# Designing a minibinder against TsaE

The target was TsaE, a bacterial protein involved in making the tRNA modification threonylcarbamoyladenosine.

Target sequence: MEITYTIDQVDKVAKEILSNATSKTLFLYGNMGVGKTTLIKSLSKCIGSSDEVSSPTFSIVNEYETGTRTIFHFDLYRINDLEEAHNFGIEDYLYSNEWIIVEWPELIEPIAPKRFDRIDIELNEDNSRTLRLNFKPNLTEKRAKLNT

Its site combined hydrophobic residues (F58, I60, V61, F88, Y93) with acidic ones (D51, E63, E65, D81, E84). The binder, 93 residues long, faced it with its second and third helices.

Starting binder: GERAVQRVLAAFRRQFDAAARRLLRLLRDPANRAKARRRGERQFAIFLGVAQYRLRRAAANPGISFAETKAEMQERLERDVLPKLRRLVRKYQ

Computed backbone of the complex, before any changes:
Amino acid sequence: MEITYTIDQVDKVAKEILSNATSKTLFLYGNMGVGKTTLIKSLSKCIGSSDEVSSPTFSIVNEYETGTRTIFHFDLYRINDLEEAHNFGIEDYLYSNEWIIVEWPELIEPIAPKRFDRIDIELNEDNSRTLRLNFKPNLTEKRAKLNT
Amino acid sequence: GERAVQRVLAAFRRQFDAAARRLLRLLRDPANRAKARRRGERQFAIFLGVAQYRLRRAAANPGISFAETKAEMQERLERDVLPKLRRLVRKYQ
Repeated sequence: MEITYTIDQVDKVAKEILSNATSKTLFLYGNMGVGKTTLIKSLSKCIGSSDEVSSPTFSIVNEYETGTRTIFHFDLYRINDLEEAHNFGIEDYLYSNEWIIVEWPELIEPIAPKRFDRIDIELNEDNSRTLRLNFKPNLTEKRAKLNT
Repeated sequence: GERAVQRVLAAFRRQFDAAARRLLRLLRDPANRAKARRRGERQFAIFLGVAQYRLRRAAANPGISFAETKAEMQERLERDVLPKLRRLVRKYQ
């Protein structure tokens, strides 16, 4: 899935992402200022939370309630290495069956779950954004396709 | 070394517990108090894991100031972790 949008269209983009998502684990890639947290605000609302959304850059994680599930919003920008992520227990969240939305996920790619959705956001010269949603199929599914 | 790290972490725990005790009693509904406690403890556990890792690294590495690391983690507790607990208590009031 690929979509070009202006920031005022972000609520529509969030709905489109959730209609196409294959995982509750979402890894968001993009440079600072591209609008990752603004998109997460819209995603959180669409999933069903009325909690205020802000970047957890300093606190590492914010938690938003939806009534049935929790949204864990991570920002790993200030995390130094993978060992630090292990020490605060990020794997317990990644395998928790909750919504897991991660800004700056590059550091934890080696421990990423087998299924997650990748969201890449680029800022264009005219201030619009181009977003790409991709998902990583599990190894069992790939092996089955090769055998047929 | 490790004694100094554990002494600092224990002080962070005491500071958080004192604040939590004062704030959580503002919640009259036991269910809301339990929710706020659980969420606050989760945020503090993440903070404590980061603090432990960084203080151990500073204790083992002469090029990294233990005192500066402690001060940075103290600031994070005061400017981020404790205010989040206050906002959480306000939400459930």

All structures and binding outcomes here were computed, and none was measured.

## 1. Y92E

With Y92E, the binder was predicted to hold the target about as firmly. Y92, on helix 3, had hydrogen-bonded to target E65. Glutamate made no lasting contact, and binder K91 lost its salt bridge to E65, so both links seemed dispensable. The starting design stayed.

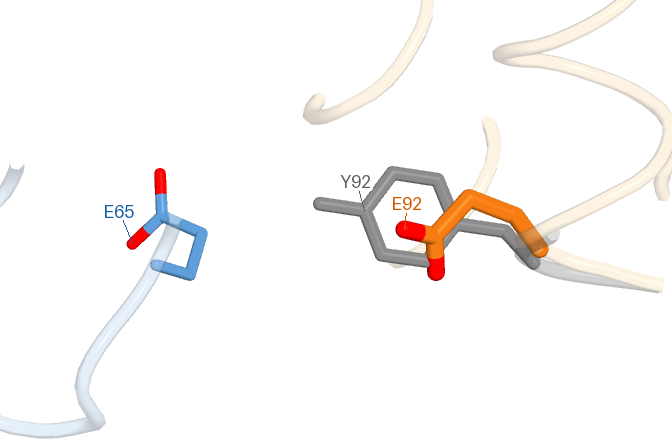
Y92E beside target E65, with the old side chain gray, the new one orange and target residues blue. The close-ups each come from a single predicted structure, whose polar contacts are dashed; some don't hold up in repeat predictions, and the text doesn't count them.

## 2. R39E/D80E

The R39E/D80E variant was predicted to bind far worse and was dropped. R39, on helix 2, had formed salt bridges with target E63 and E65, while D80, on helix 3, lay against target F58 and S59. The variant could not be placed reliably. Repulsion between E39 and the target's acids was plausible, though neither change was tested alone.

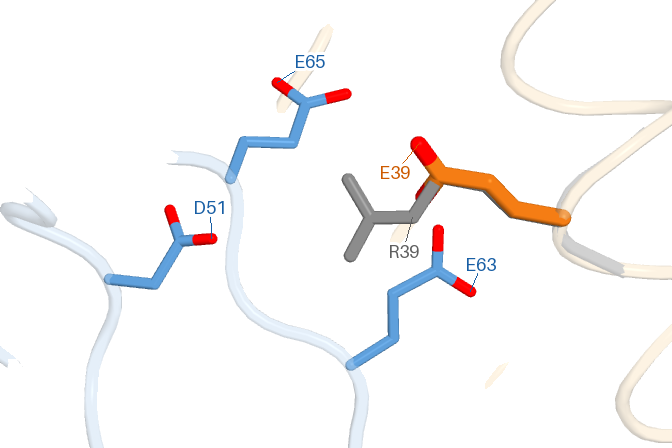
R39E, laid onto the earlier pose, near target D51, E63 and E65.

## 3. R76K

The modeled complex suggested that R76K left binding essentially unchanged. On helix 3, lysine rested against target F58 as arginine had, and added a hydrogen bond to its backbone without evident benefit. The change was not kept.

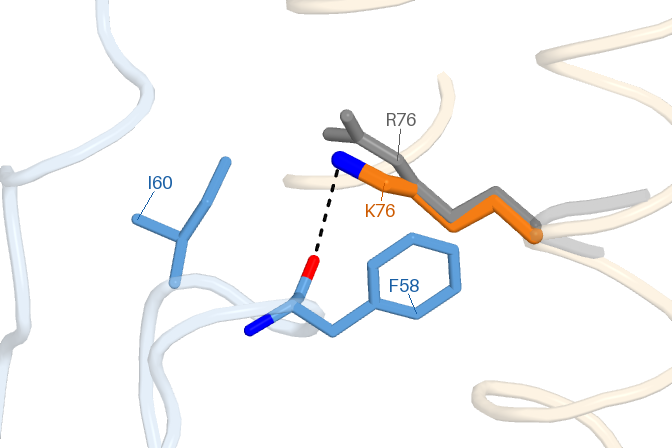
R76K beside target F58 and I60.

## 4. R42A

The predicted interaction lost strength with R42A. From helix 2, arginine had paired with target E63 and leaned on F72 and Y93. Alanine only grazed Y93, and contacts from binder R39 and K91 to target E65 also went. Length and charge probably both mattered, and R42 stayed.

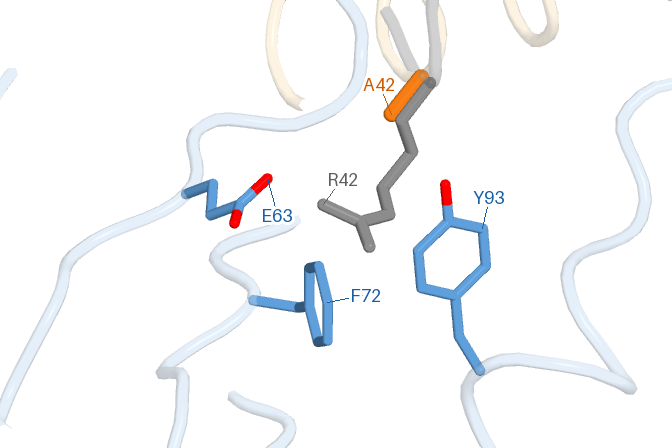
R42A with target E63, F72 and Y93.

## 5. R76Y/D80S

Predicted affinity following R76Y/D80S was about the same. Both binder positions gave up target F58 but touched S59, with tyrosine hydrogen-bonding to its backbone. This part of helix 3 appeared tolerant, and the starting design remained the best so far.

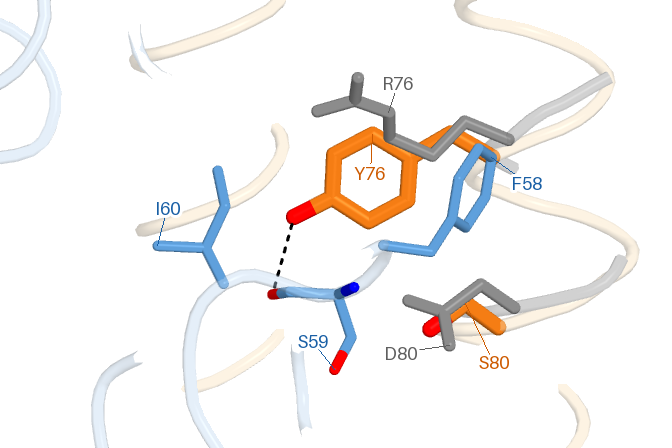
R76Y/D80S near target F58, S59 and I60.

## 6. R54M

With R54M, the binder was expected to hold the target less firmly. R54, on helix 2, had made a salt bridge to target E84 and a hydrogen bond to the backbone of target R78. Methionine could supply neither, which may explain why its placement was uncertain. R54 stayed.

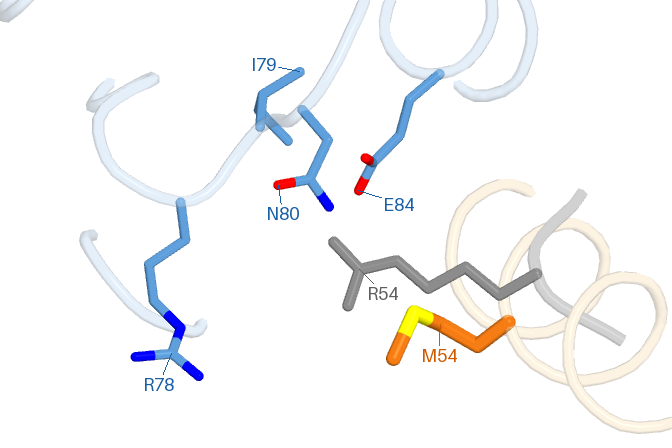
R54M near target R78, I79, N80 and E84.

## 7. R39I/R42K/R57F/Y92R

The R39I/R42K/R57F/Y92R variant was predicted to bind much worse, and it was set aside with no dependable pose. The changes disturbed both arginines paired with target E63, the tyrosine bonded to E65, and R57, which had brushed target N80 and D81. Losing the charge at binder position 39 was a reasonable suspect, but was not isolated.

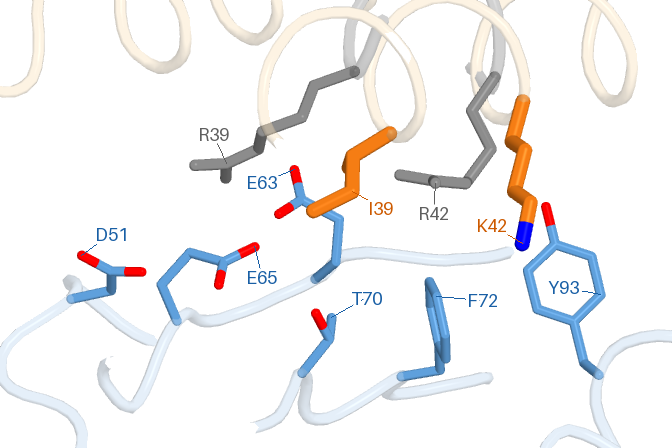
R39I/R42K with target D51, E63, E65, T70, F72 and Y93.

## 8. G49R/R76I

The modeled complex suggested that G49R/R76I tightened binding. G49, on helix 2, had scarcely reached target N87, whereas arginine lay against F88, perhaps covering exposed aromatic surface. I76 kept the contact with target F58, although binder D80 lost its own. Neither change could take sole credit, and the pair became the best design so far.

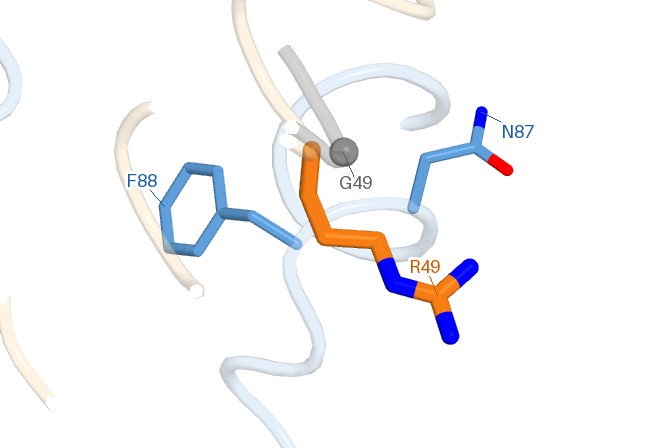
G49R beside target N87 and F88.

## 9. Y53R

The computed interaction weakened with Y53R. On helix 2, tyrosine had hydrogen-bonded to target D81 and covered E83, E84 and N87. Arginine formed a salt bridge to D81 but left N87. The ring's broad fit seemed worth more than an added charge, so Y53 stayed.

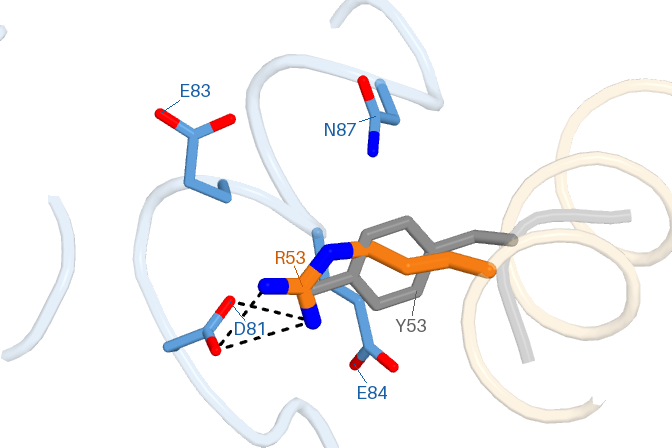
Y53R among target D81, E83, E84 and N87.

## 10. Q15E/R49D/A59V/I76R

Predicted affinity following Q15E/R49D/A59V/I76R was far lower. The binder shifted, bringing E15 and its helix 1 neighbors onto the target loop around F58. D49 and R76 lost target F88 and F58, respectively, and V59 stayed out of contact. Binder R39 also lost its salt bridge to target D51. The new contacts evidently did not compensate, and the variant was dropped.

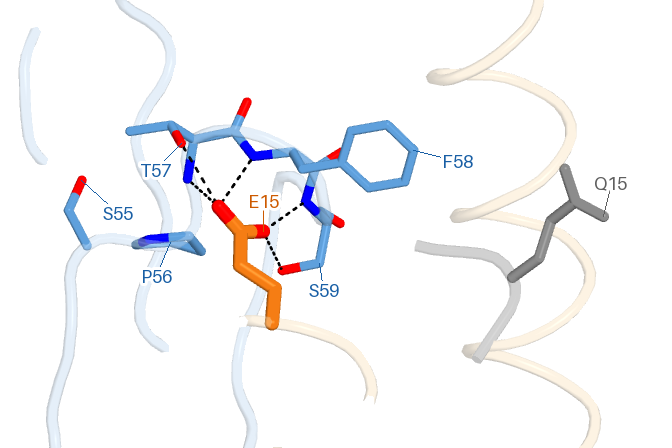
Q15E near target S55 through S59, with the old binder laid onto the new pose.

## 11. R38L/R49M/R57Q/K84E

With R38L/R49M/R57Q/K84E, the binder was predicted to hold the target far less firmly. M49 still met target F88 and added N87, Q57 lost target N80, and position 38 remained out of contact. K84, on helix 3, had hydrogen-bonded to target S59, N62 and the V61 backbone. Glutamate could not donate such bonds, a likely but unproven cause. None of the changes was kept.

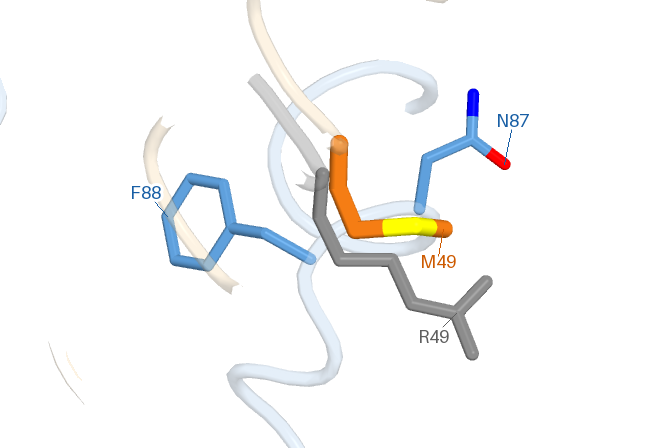
R49M beside target N87 and F88.

## 12. I46V

The I46V variant was predicted to bind better and became the best design so far. Position 46, on helix 2, sat against target V61, F88 and Y93. Valine kept those contacts and recovered one with I60, seen in the starting design. Being one carbon smaller may have let it settle more snugly into this hydrophobic patch.

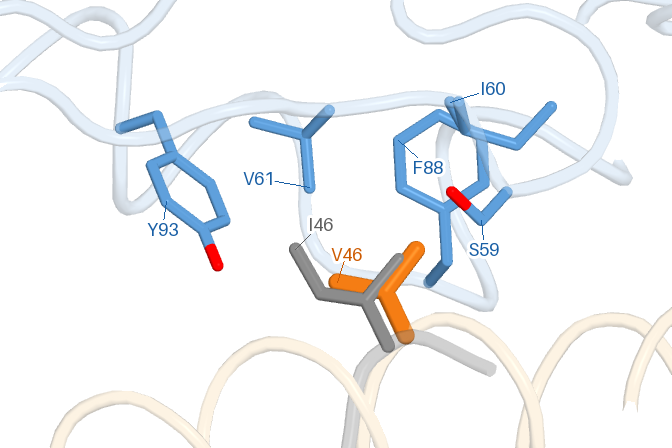
I46V among target S59, I60, V61, F88 and Y93.

## 13. A20L/R39A

The modeled complex suggested that A20L/R39A loosened binding. Position 20, on helix 1, stayed clear of the target. R39 had bridged target D51, E63 and E65, whereas alanine only skimmed E63, and binder K35 and K91 lost their salt bridges to E65 too. This again pointed toward R39, and the pair was dropped.

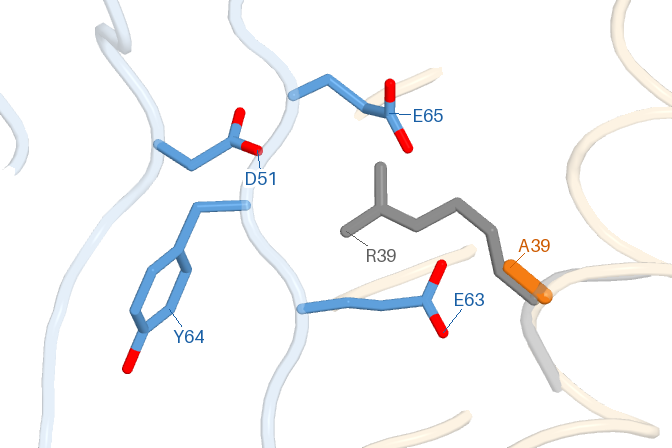
R39A with target D51, E63, Y64 and E65.

## 14. N32A/E41G/T69V/D80Q

The predicted interaction gained strength with N32A/E41G/T69V/D80Q, which became the best design so far. Binder positions 32, 41 and 69 made no lasting target contact before or after. Q80 gave up aspartate's hydrogen bonds to target S59 and only brushed that loop. The contacts did not explain the gain, though shedding negative charge might suit an acidic site.

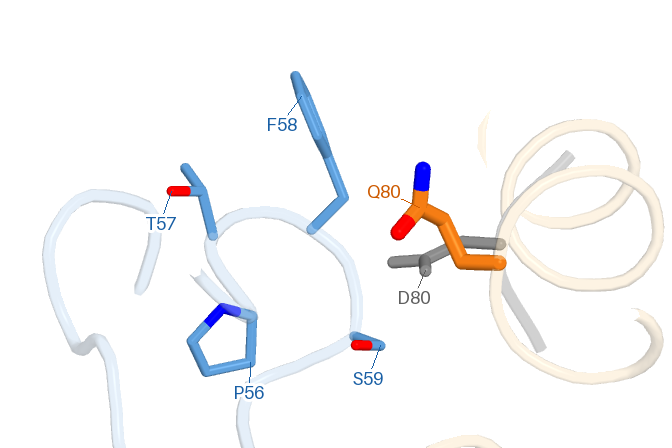
D80Q near target P56, T57, F58 and S59.

## 15. R42F/V50I/I76D/K84L

Predicted affinity following R42F/V50I/I76D/K84L was much lower, with no trustworthy pose. The changes removed R42's charge beside target E63 and K84's hydrogen-bonding group, enlarged the residue against target F88, and put an acid by F58. Any could have contributed, and none was kept.

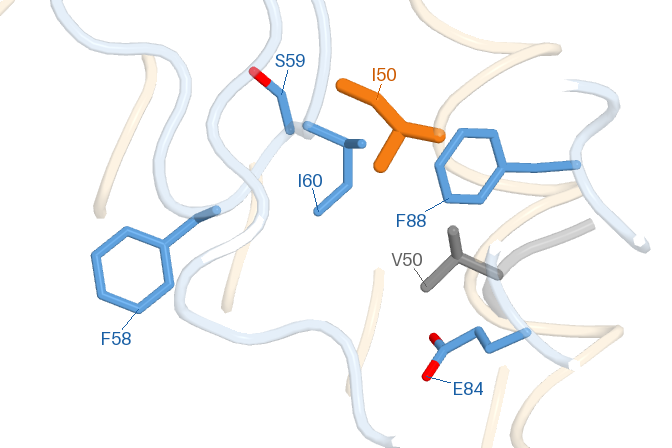
V50I, laid onto the earlier pose, near target F58, S59, I60, E84 and F88.

## 16. Q43M

With Q43M, the binder was expected to hold the target less firmly. From helix 2, glutamine had hydrogen-bonded to the backbone of target S59. Methionine made no lasting contact, probably leaving that polar backbone without its partner. Q43 stayed.

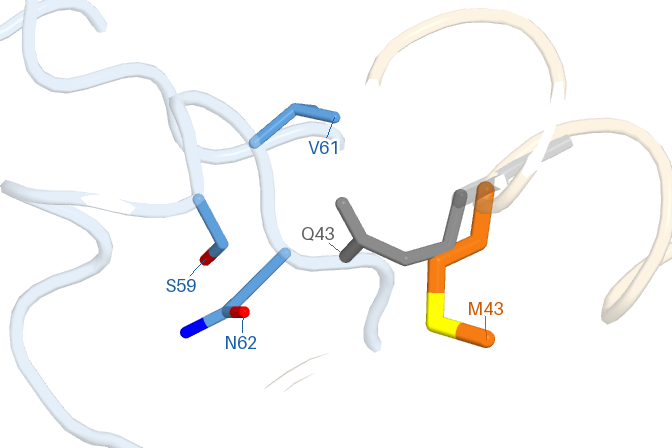
Q43M near target S59, V61 and N62.

## 17. V50L

The V50L variant was predicted to bind worse and was dropped. Valine, on helix 2, had rested against target F88, while leucine met I60 and E84 instead. Binder Y53 and R57 lost their hydrogen bonds to target D81 and N80, suggesting that the added bulk nudged the helix.

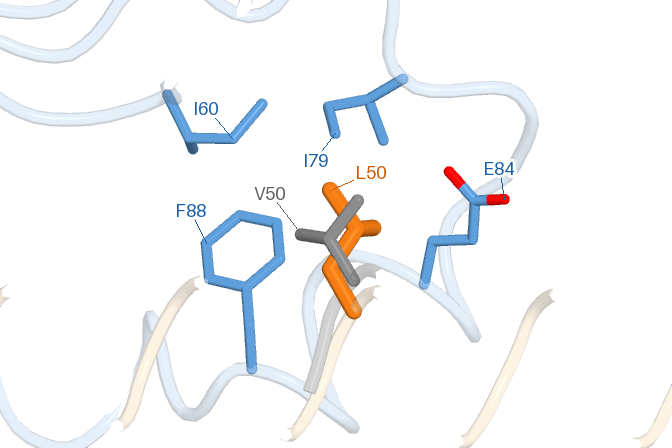
V50L among target I60, I79, E84 and F88.

## What TsaE wants from a binder

The best design overall was design 14, carrying N32A/E41G/I46V/G49R/T69V/R76I/D80Q. It was predicted to bind far better than the start, with a confidently modeled interface.

Final binder: GERAVQRVLAAFRRQFDAAARRLLRLLRDPAARAKARRRGGRQFAVFLRVAQYRLRRAAANPGISFAEVKAEMQEILERQVLPKLRRLVRKYQ

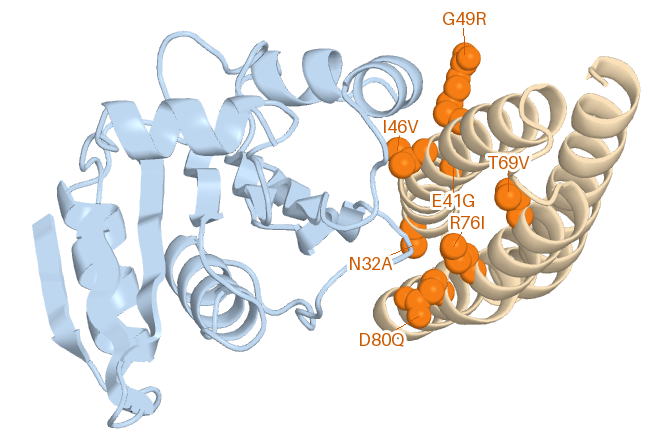
The final complex, with the target pale blue, the binder pale orange and changed side chains as orange spheres.

The predictions favored a compact hydrophobic center on helix 2, with valines at binder positions 46 and 50 against the target patch around F88. R49 also reached F88, though its benefit was never isolated. Around this center, they favored long, positive side chains: R39 and R42 at the acidic patch around target E63, and R54 at target E84.

They also favored the ring of Y53 near target D81 and N87, and hydrogen-bond donors toward target S59: Q43 and, less certainly, K84. Binder positions 76, 80 and 92 tolerated some variety. The predictions argued against removing or reversing the key positive charges, replacing those donors with hydrophobic residues, or adding bulk at the center.